# Nanobody designs against small ribosomal subunit protein bS6

Target, bS6 from unclassified Candidatus Melainabacteria: MQKAPVKNLYEALIIIKPNLSDDDIEKNISQVESAIKNYGGNIVRIEEPVRRKFTHKIKSFKEGYYISFLFNAPPESPNTLKRTLIISDDVLRHVVLRREN

Starting nanobody (both chains numbered sequentially, without antibody numbering): QVQLVESGGGSVQAGGSLRLSCAASGTTRLVRLMGWFRQAPGKEREGVAALNTKDGSTYYADSVKGRFTVSLDNAKNTVYLQMNSLKPEDTALYYCAASFWSSVVTINPETYNYWGQGTQVTVSA

Here is the predicted structure of the unmutated complex.
Amino acid sequence: MQKAPVKNLYEALIIIKPNLSDDDIEKNISQVESAIKNYGGNIVRIEEPVRRKFTHKIKSFKEGYYISFLFNAPPESPNTLKRTLIISDDVLRHVVLRREN
Amino acid sequence: QVQLVESGGGSVQAGGSLRLSCAASGTTRLVRLMGWFRQAPGKEREGVAALNTKDGSTYYADSVKGRFTVSLDNAKNTVYLQMNSLKPEDTALYYCAASFWSSVVTINPETYNYWGQGTQVTVSA
């Protein structure tokens, strides 16, 4: 007898460099989506990218684009996603949080 | 913010045609997915057609495939739904919707960030 895989609802917030073109913003979104899918997840929704100023500089930048991803994924996916985001040159900050339905 | 305004709805006899338009305004430069949805009285909203605004790829619900065509104009701020061979079961309030990203062209309403107010299509026998 098979059990359905456990998937949880997560939100990933990433902050990317402010000096990116629209095409580069799109590439970053695509990379995050691909990482989520590669580890068994699916995107529910991506929120409008928003440019915001920081209270304190992050890696010498005063602002960045905030992009939120709502997705379903297996419990191990947040750690795998974080590893992908850590090595991305464009990503200044990230947080992945579990959400309740 | 993105605003969506549908137009082109109306009444038509079965077998007829209508063309719906959806004009998008606001922060549209990052919109990558536009879709058409419909809701008949007493039924749940269902996806009809969707289009990726960058590469032009499309997806259609089985119930409309071959009869409806979604397209994007040269300005890329207006999406159309050409509805041919209309049937009474196509009667519904038709909504335009927009999303900032999906690598898959989808008619899943949860993917869509912004919605229009809808335009009525009525198909009489």

All structures and binding outcomes below were computed, and none was measured.

## Design 1: F100→M

The predicted effect of F100→M, in the binder's CDR3, was strongly unfavorable. F100 had rested against E48 in a target loop, and with methionine the complex could not be modelled reliably. A flexible chain may have been a poor substitute for a flat, rigid ring. The starting sequence remained the baseline.

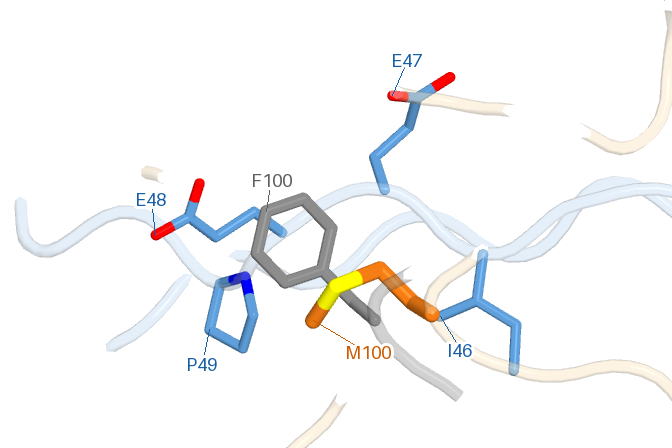
F100→M beside target I46, E47, E48 and P49, with the old side chain in gray, the new one in orange and target residues in blue. Each close-up shows one of several predicted models, with close polar atoms joined by dashes; some don't hold up in repeat predictions, and the text doesn't count them.

## Design 2: F100→N

F100→N was predicted to be highly detrimental relative to the baseline. Asparagine is small and polar, and probably could not supply the broad nonpolar face that phenylalanine had presented to target E48. No dependable binding arrangement emerged, and F100 was kept.

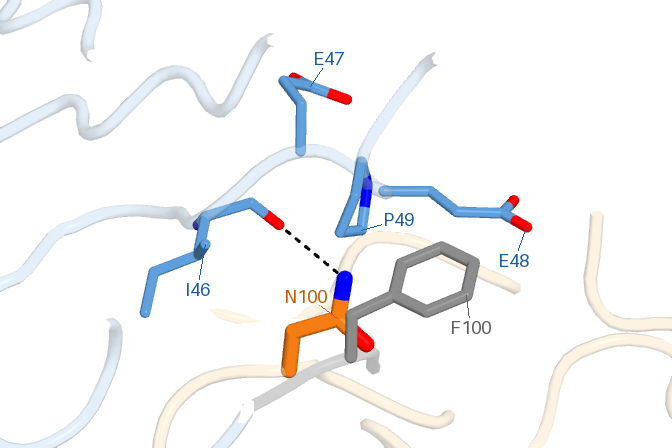
F100→N with target I46, E47, E48 and P49.

## Design 3: W101→H

Under W101→H, also in CDR3, modelled binding improved. Tryptophan had lain across the target helix at E26, I29, S30 and E33, hydrogen bonding to E33 and also reaching strand residue I46. The smaller histidine sat against I43 and I46 of the strand instead.

Binder S102 gained hydrogen bonds to target E33, including through backbone, and binder L30 gained contact with target E26. Removing bulk may have let the loop settle better between helix and strand. This design became the baseline.

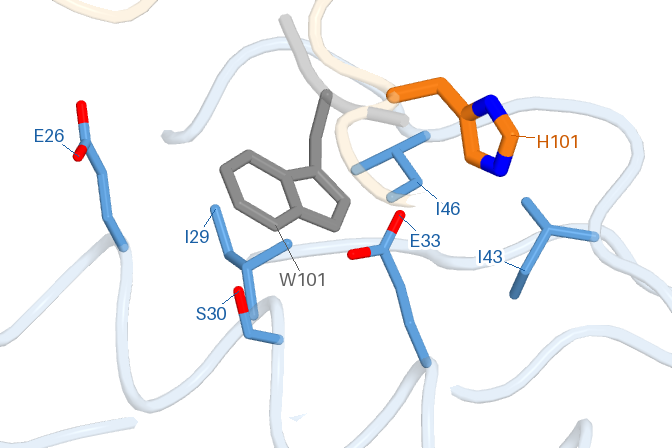
W101→H among target E26, I29, S30, E33, I43 and I46.

## Design 4: R29→D

With R29→D in CDR1, the predicted result was a large loss of binding. Arginine had leaned on D22 of the target helix and formed a salt bridge with it. Aspartate put a negative charge beside that carboxylate, presumably turning attraction into repulsion.

Binder H101 picked up a hydrogen bond to target E33 but left I43, while binder L30 lost target E26 and S102 lost its backbone hydrogen bond to E33. R29 was retained.

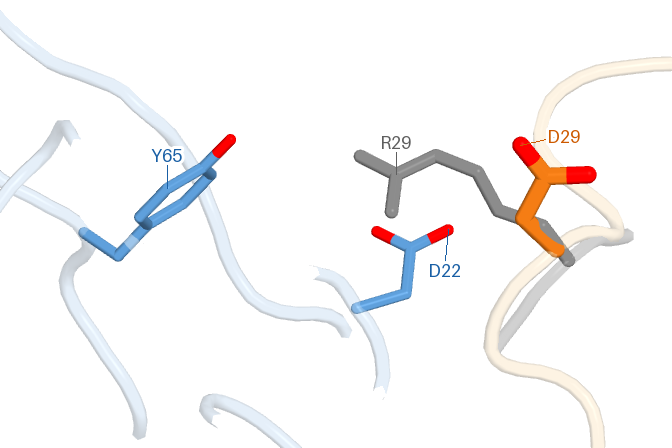
R29→D with target D22 and Y65.

## Design 5: F100→Y and E110→D

Together, the CDR3 mutations F100→Y and E110→D had an unfavorable effect on computed binding. Tyrosine preserved the ring's contacts with target I46, E48 and P49, and added contact with E47 and a hydrogen bond to E48. The shorter aspartate kept the backbone hydrogen bond to target R45 but no longer lay against V44. Binder H101 also lost target I46.

The lost nonpolar contact along the strand may have outweighed the new hydrogen bond, though the two mutations could not be judged separately. Neither was carried forward.

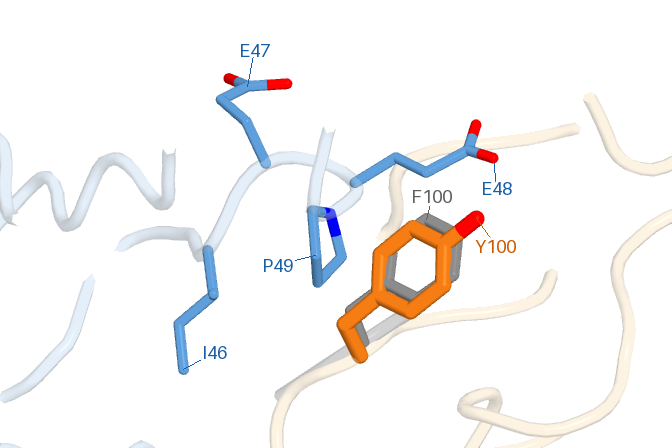
F100→Y against target I46, E47, E48 and P49.

## Design 6: N113→H

N113→H in CDR3 was expected to be severely detrimental to binding. Asparagine had rested against target R45 and hydrogen bonded to E47 and to the backbone of I46. The histidine variant could not be placed on the target with confidence. Bonds to a strand's backbone demand precise geometry, which the larger ring probably could not reproduce. The baseline was unchanged.

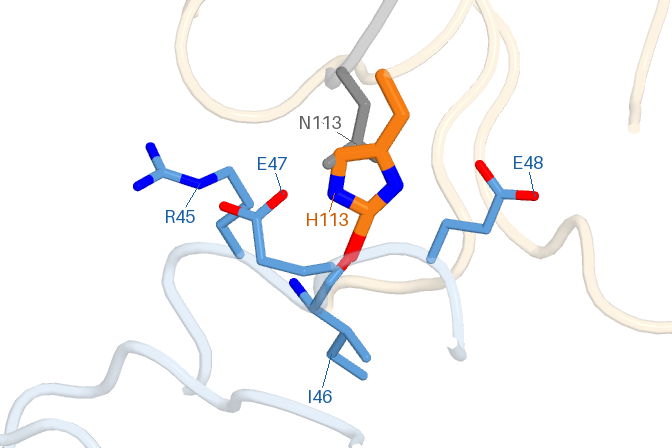
N113→H near target R45, I46, E47 and E48.

## Design 7: F100→L

Predicted binding under F100→L was badly impaired. In the baseline, phenylalanine covered target I46, E48 and P49, whereas the leucine variant gave no trustworthy model of the complex. Since leucine is also hydrophobic, the position seemed to depend on shape as well as nonpolar character. F100 stayed.

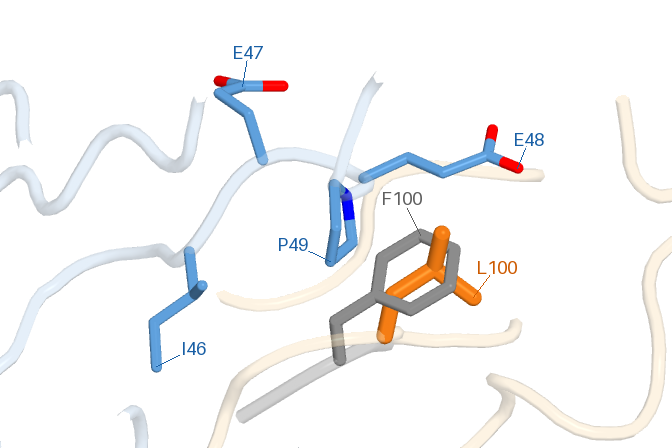
F100→L overlaid on the earlier design's pose, with target I46, E47, E48 and P49.

## Design 8: K54→Y and T111→D

Combining K54→Y in CDR2 with T111→D in CDR3 brought a steep fall in predicted binding, and the docking became uncertain. Lysine had formed a salt bridge with E26 on the target helix, which neutral tyrosine could not replace. Threonine had donated a hydrogen bond to the backbone of target V44, something a charged aspartate side chain cannot do. Either change might have been responsible, and both were discarded.

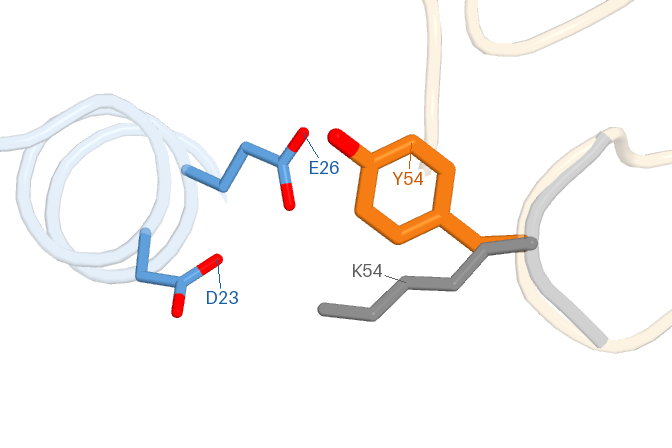
K54→Y overlaid on the earlier design's pose, with target D23 and E26.

## Design 9: Y114→M

The computed effect of Y114→M, at the end of CDR3, was very unfavorable. Tyrosine had hydrogen bonded to target E48, while methionine, which has no hydroxyl, made no lasting contact with the target.

Binder H101 moved from target I43 toward I29 and E33, and binder S102 lost its hydrogen bonds to E33. This suggested that the tyrosine also helped to position the rest of the loop. Y114 was kept.

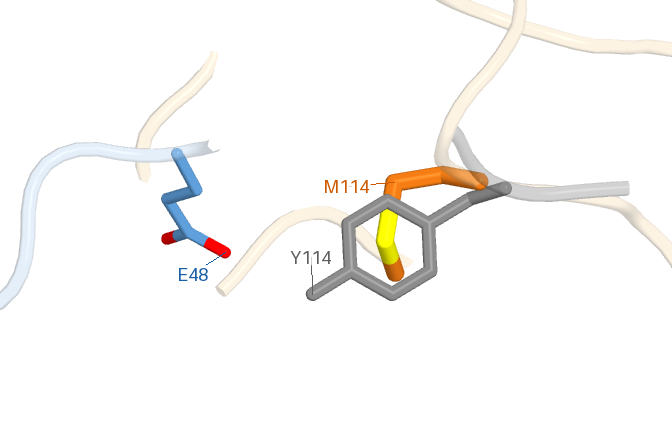
Y114→M beside target E48.

## Design 10: H101→L and S103→K

The CDR3 pair H101→L and S103→K was predicted to benefit binding. Leucine met the same target residues as histidine, I43 and I46, with a wholly nonpolar side chain that plausibly suited them better. Serine had touched target E33, and the longer lysine stretched along both S30 and E33, with a backbone hydrogen bond to E33. Its positive charge may have suited this acidic helix, although no salt bridge appeared.

Binder K54 gained packing against target E26 as L30 lost it, and binder N113 gave up its contacts with target R45 and E47. The gain could not be assigned to either mutation alone, and both entered the baseline.

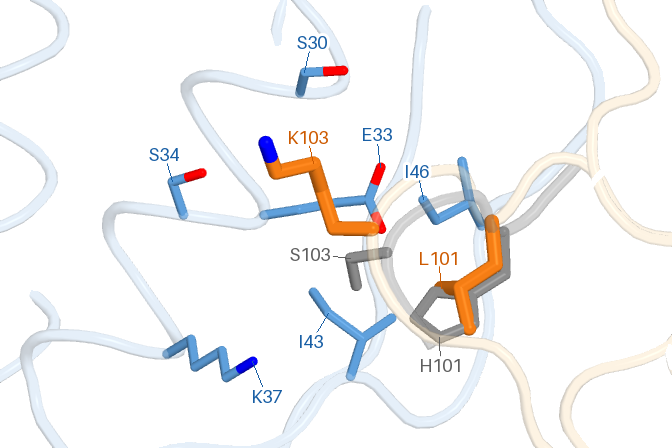
S103→K and H101→L with target S30, E33, S34, K37, I43 and I46.

## Design 11: T111→D

Under T111→D alone, modelled binding was greatly impaired. Threonine had only grazed target I43, V44 and R45 in this baseline, yet the aspartate variant found no reliable position on the target. So light a contact did not explain the size of the loss. A charge against the strand may have been costly to desolvate, or the loop may have changed shape.

The mutation was dropped. It could have accounted for the loss in design 8 by itself, which left the effect of K54→Y unknown.

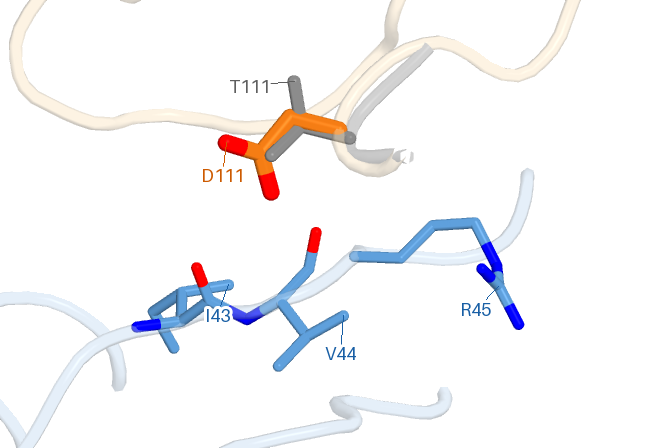
T111→D overlaid on the earlier design's pose, with target I43, V44 and R45.

## Design 12: T27→A and Y114→G

With T27→A in CDR1 and Y114→G in CDR3, the predicted result was a loss of binding. Both original residues had hydrogen bonded to target E48, and the tyrosine had also lain against it. Alanine still touched E48 but had no hydroxyl to offer, and glycine made no persistent target contact. Binder N113 regained contact with target R45.

Removing hydrogen bond donors around the E48 carboxylate was a likely cause, though each mutation's share was unresolved. Neither was kept.

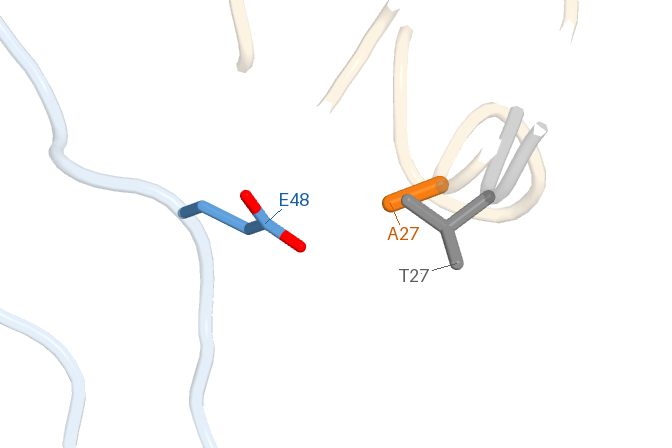
T27→A next to target E48.

## Design 13: F100→W

F100→W had a strongly unfavorable predicted effect. Tryptophan touched the same target residues as phenylalanine, I46, E47, E48 and P49, so the visible differences lay elsewhere. Binder L30 lost target P49, and binder S102 and K103 lost their backbone hydrogen bonds to target E33, although K103 gained a hydrogen bond to target S34.

The larger ring may have pushed neighboring binder residues out of place, so aromatic character alone seemed insufficient. The baseline kept F100.

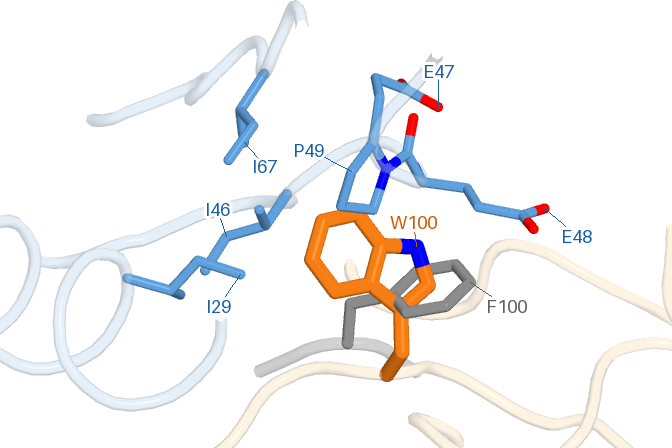
F100→W among target I29, I46, E47, E48, P49 and I67.

## Design 14: L101→V

L101→V was predicted to be beneficial relative to the baseline. Valine kept leucine's contacts with target I43 and I46 and added R45, while binder K103 gained a backbone hydrogen bond with target K37. The short, branched side chain probably let CDR3 sit closer to both strand and helix, in line with the earlier gain on removing tryptophan. This design became the baseline.

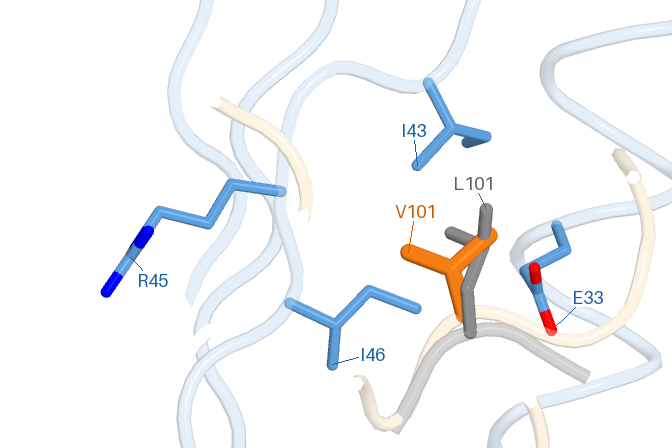
L101→V with target E33, I43, R45 and I46.

## Design 15: Y112→D

Computed binding under Y112→D, in CDR3, was sharply impaired, and no convincing complex was obtained. Y112 had engaged target R45 through a backbone hydrogen bond, which aspartate could in principle also make, so that contact did not explain the result. The ring may have supported the loop's shape, or the added charge may have been unwelcome near the acidic target loop. Y112 was retained.

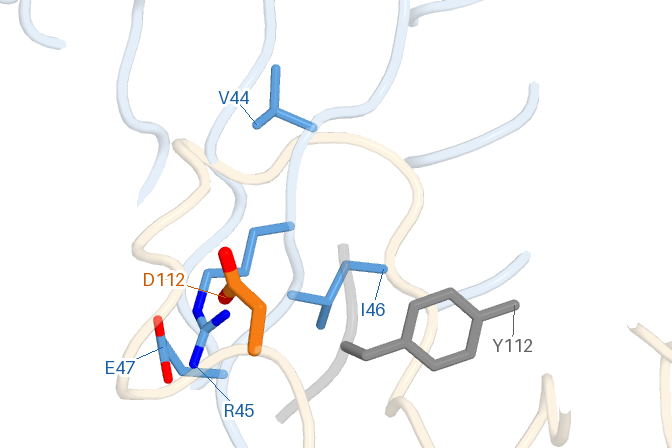
Y112→D overlaid on the earlier design's pose, with target V44, R45, I46 and E47.

## Design 16: L30→V

The predicted result of L30→V in CDR1 was a large loss of binding. Leucine had spanned D22 and I25 on the target helix and P49 in the target loop. With valine, the binder's placement was unreliable. The shorter side chain probably could not bridge these surfaces, and its branching near the backbone may have altered CDR1. The mutation was not carried forward.

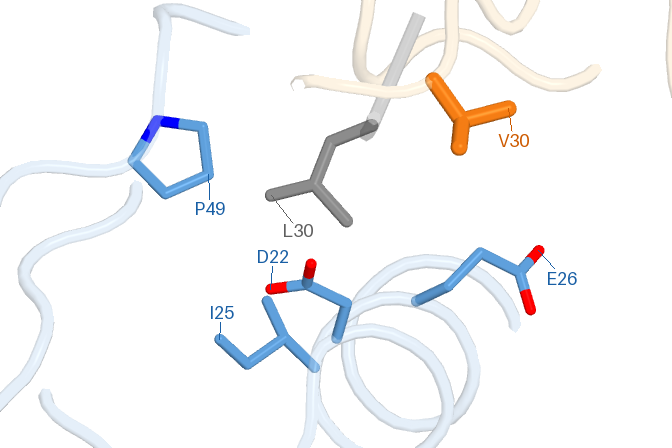
L30→V overlaid on the earlier design's pose, with target D22, I25, E26 and P49.

## Design 17: F100→R

The modelled effect of F100→R was highly unfavorable. Phenylalanine had lain against target I46, E47 and E48, and arginine yielded no credible bound structure despite the neighboring glutamates. The site apparently called for a ring of the right size more than for a complementary charge. The baseline stood.

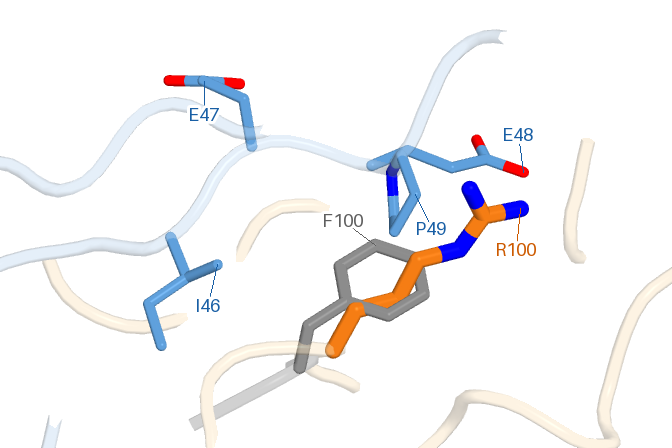
F100→R overlaid on the earlier design's pose, with target I46, E47, E48 and P49.

## The best design and what the target favored

Design 14 was the best overall, differing from the start by W101→V and S103→K. Its predicted binding was far better than that of the starting nanobody, and its interface was modelled with confidence.

Final sequence: QVQLVESGGGSVQAGGSLRLSCAASGTTRLVRLMGWFRQAPGKEREGVAALNTKDGSTYYADSVKGRFTVSLDNAKNTVYLQMNSLKPEDTALYYCAASFVSKVVTINPETYNYWGQGTQVTVSA

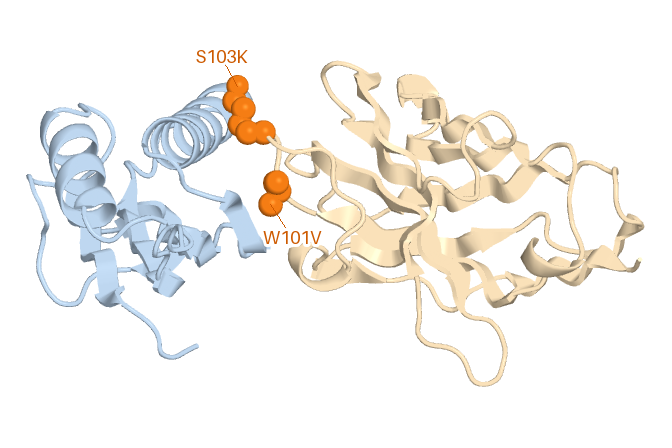
The whole final complex, with the target in pale blue, the binder in pale orange and the side chains that differ from the start as orange spheres.

Along the target's acidic helix, the predictions favored positive binder side chains. R29 paired with target D22, and R32 and K54 with target E26, although only R29 was tested alone. Binder S102 and K103 held target E33, with K103 also reaching S30 and K37. Binder L30 appeared to need leucine's reach to join target I25 and P49.

On the strand, they favored a small nonpolar residue at binder position 101, against target I43 and I46. Binder E110, T111, Y112 and N113 followed target V44 to I46 through hydrogen bonds involving backbone. At the target loop, the preference was for phenylalanine at binder position 100, with the hydroxyls of binder T27 and Y114 directed at target E48.

The predictions argued against bulk at binder position 101, aspartate at 29, 111 or 112, a shorter side chain at 30, histidine at 113 and loss of the tyrosine at 114. They also disfavored every replacement tried for F100, whether smaller, larger, polar or charged, although tyrosine was only tried alongside another mutation.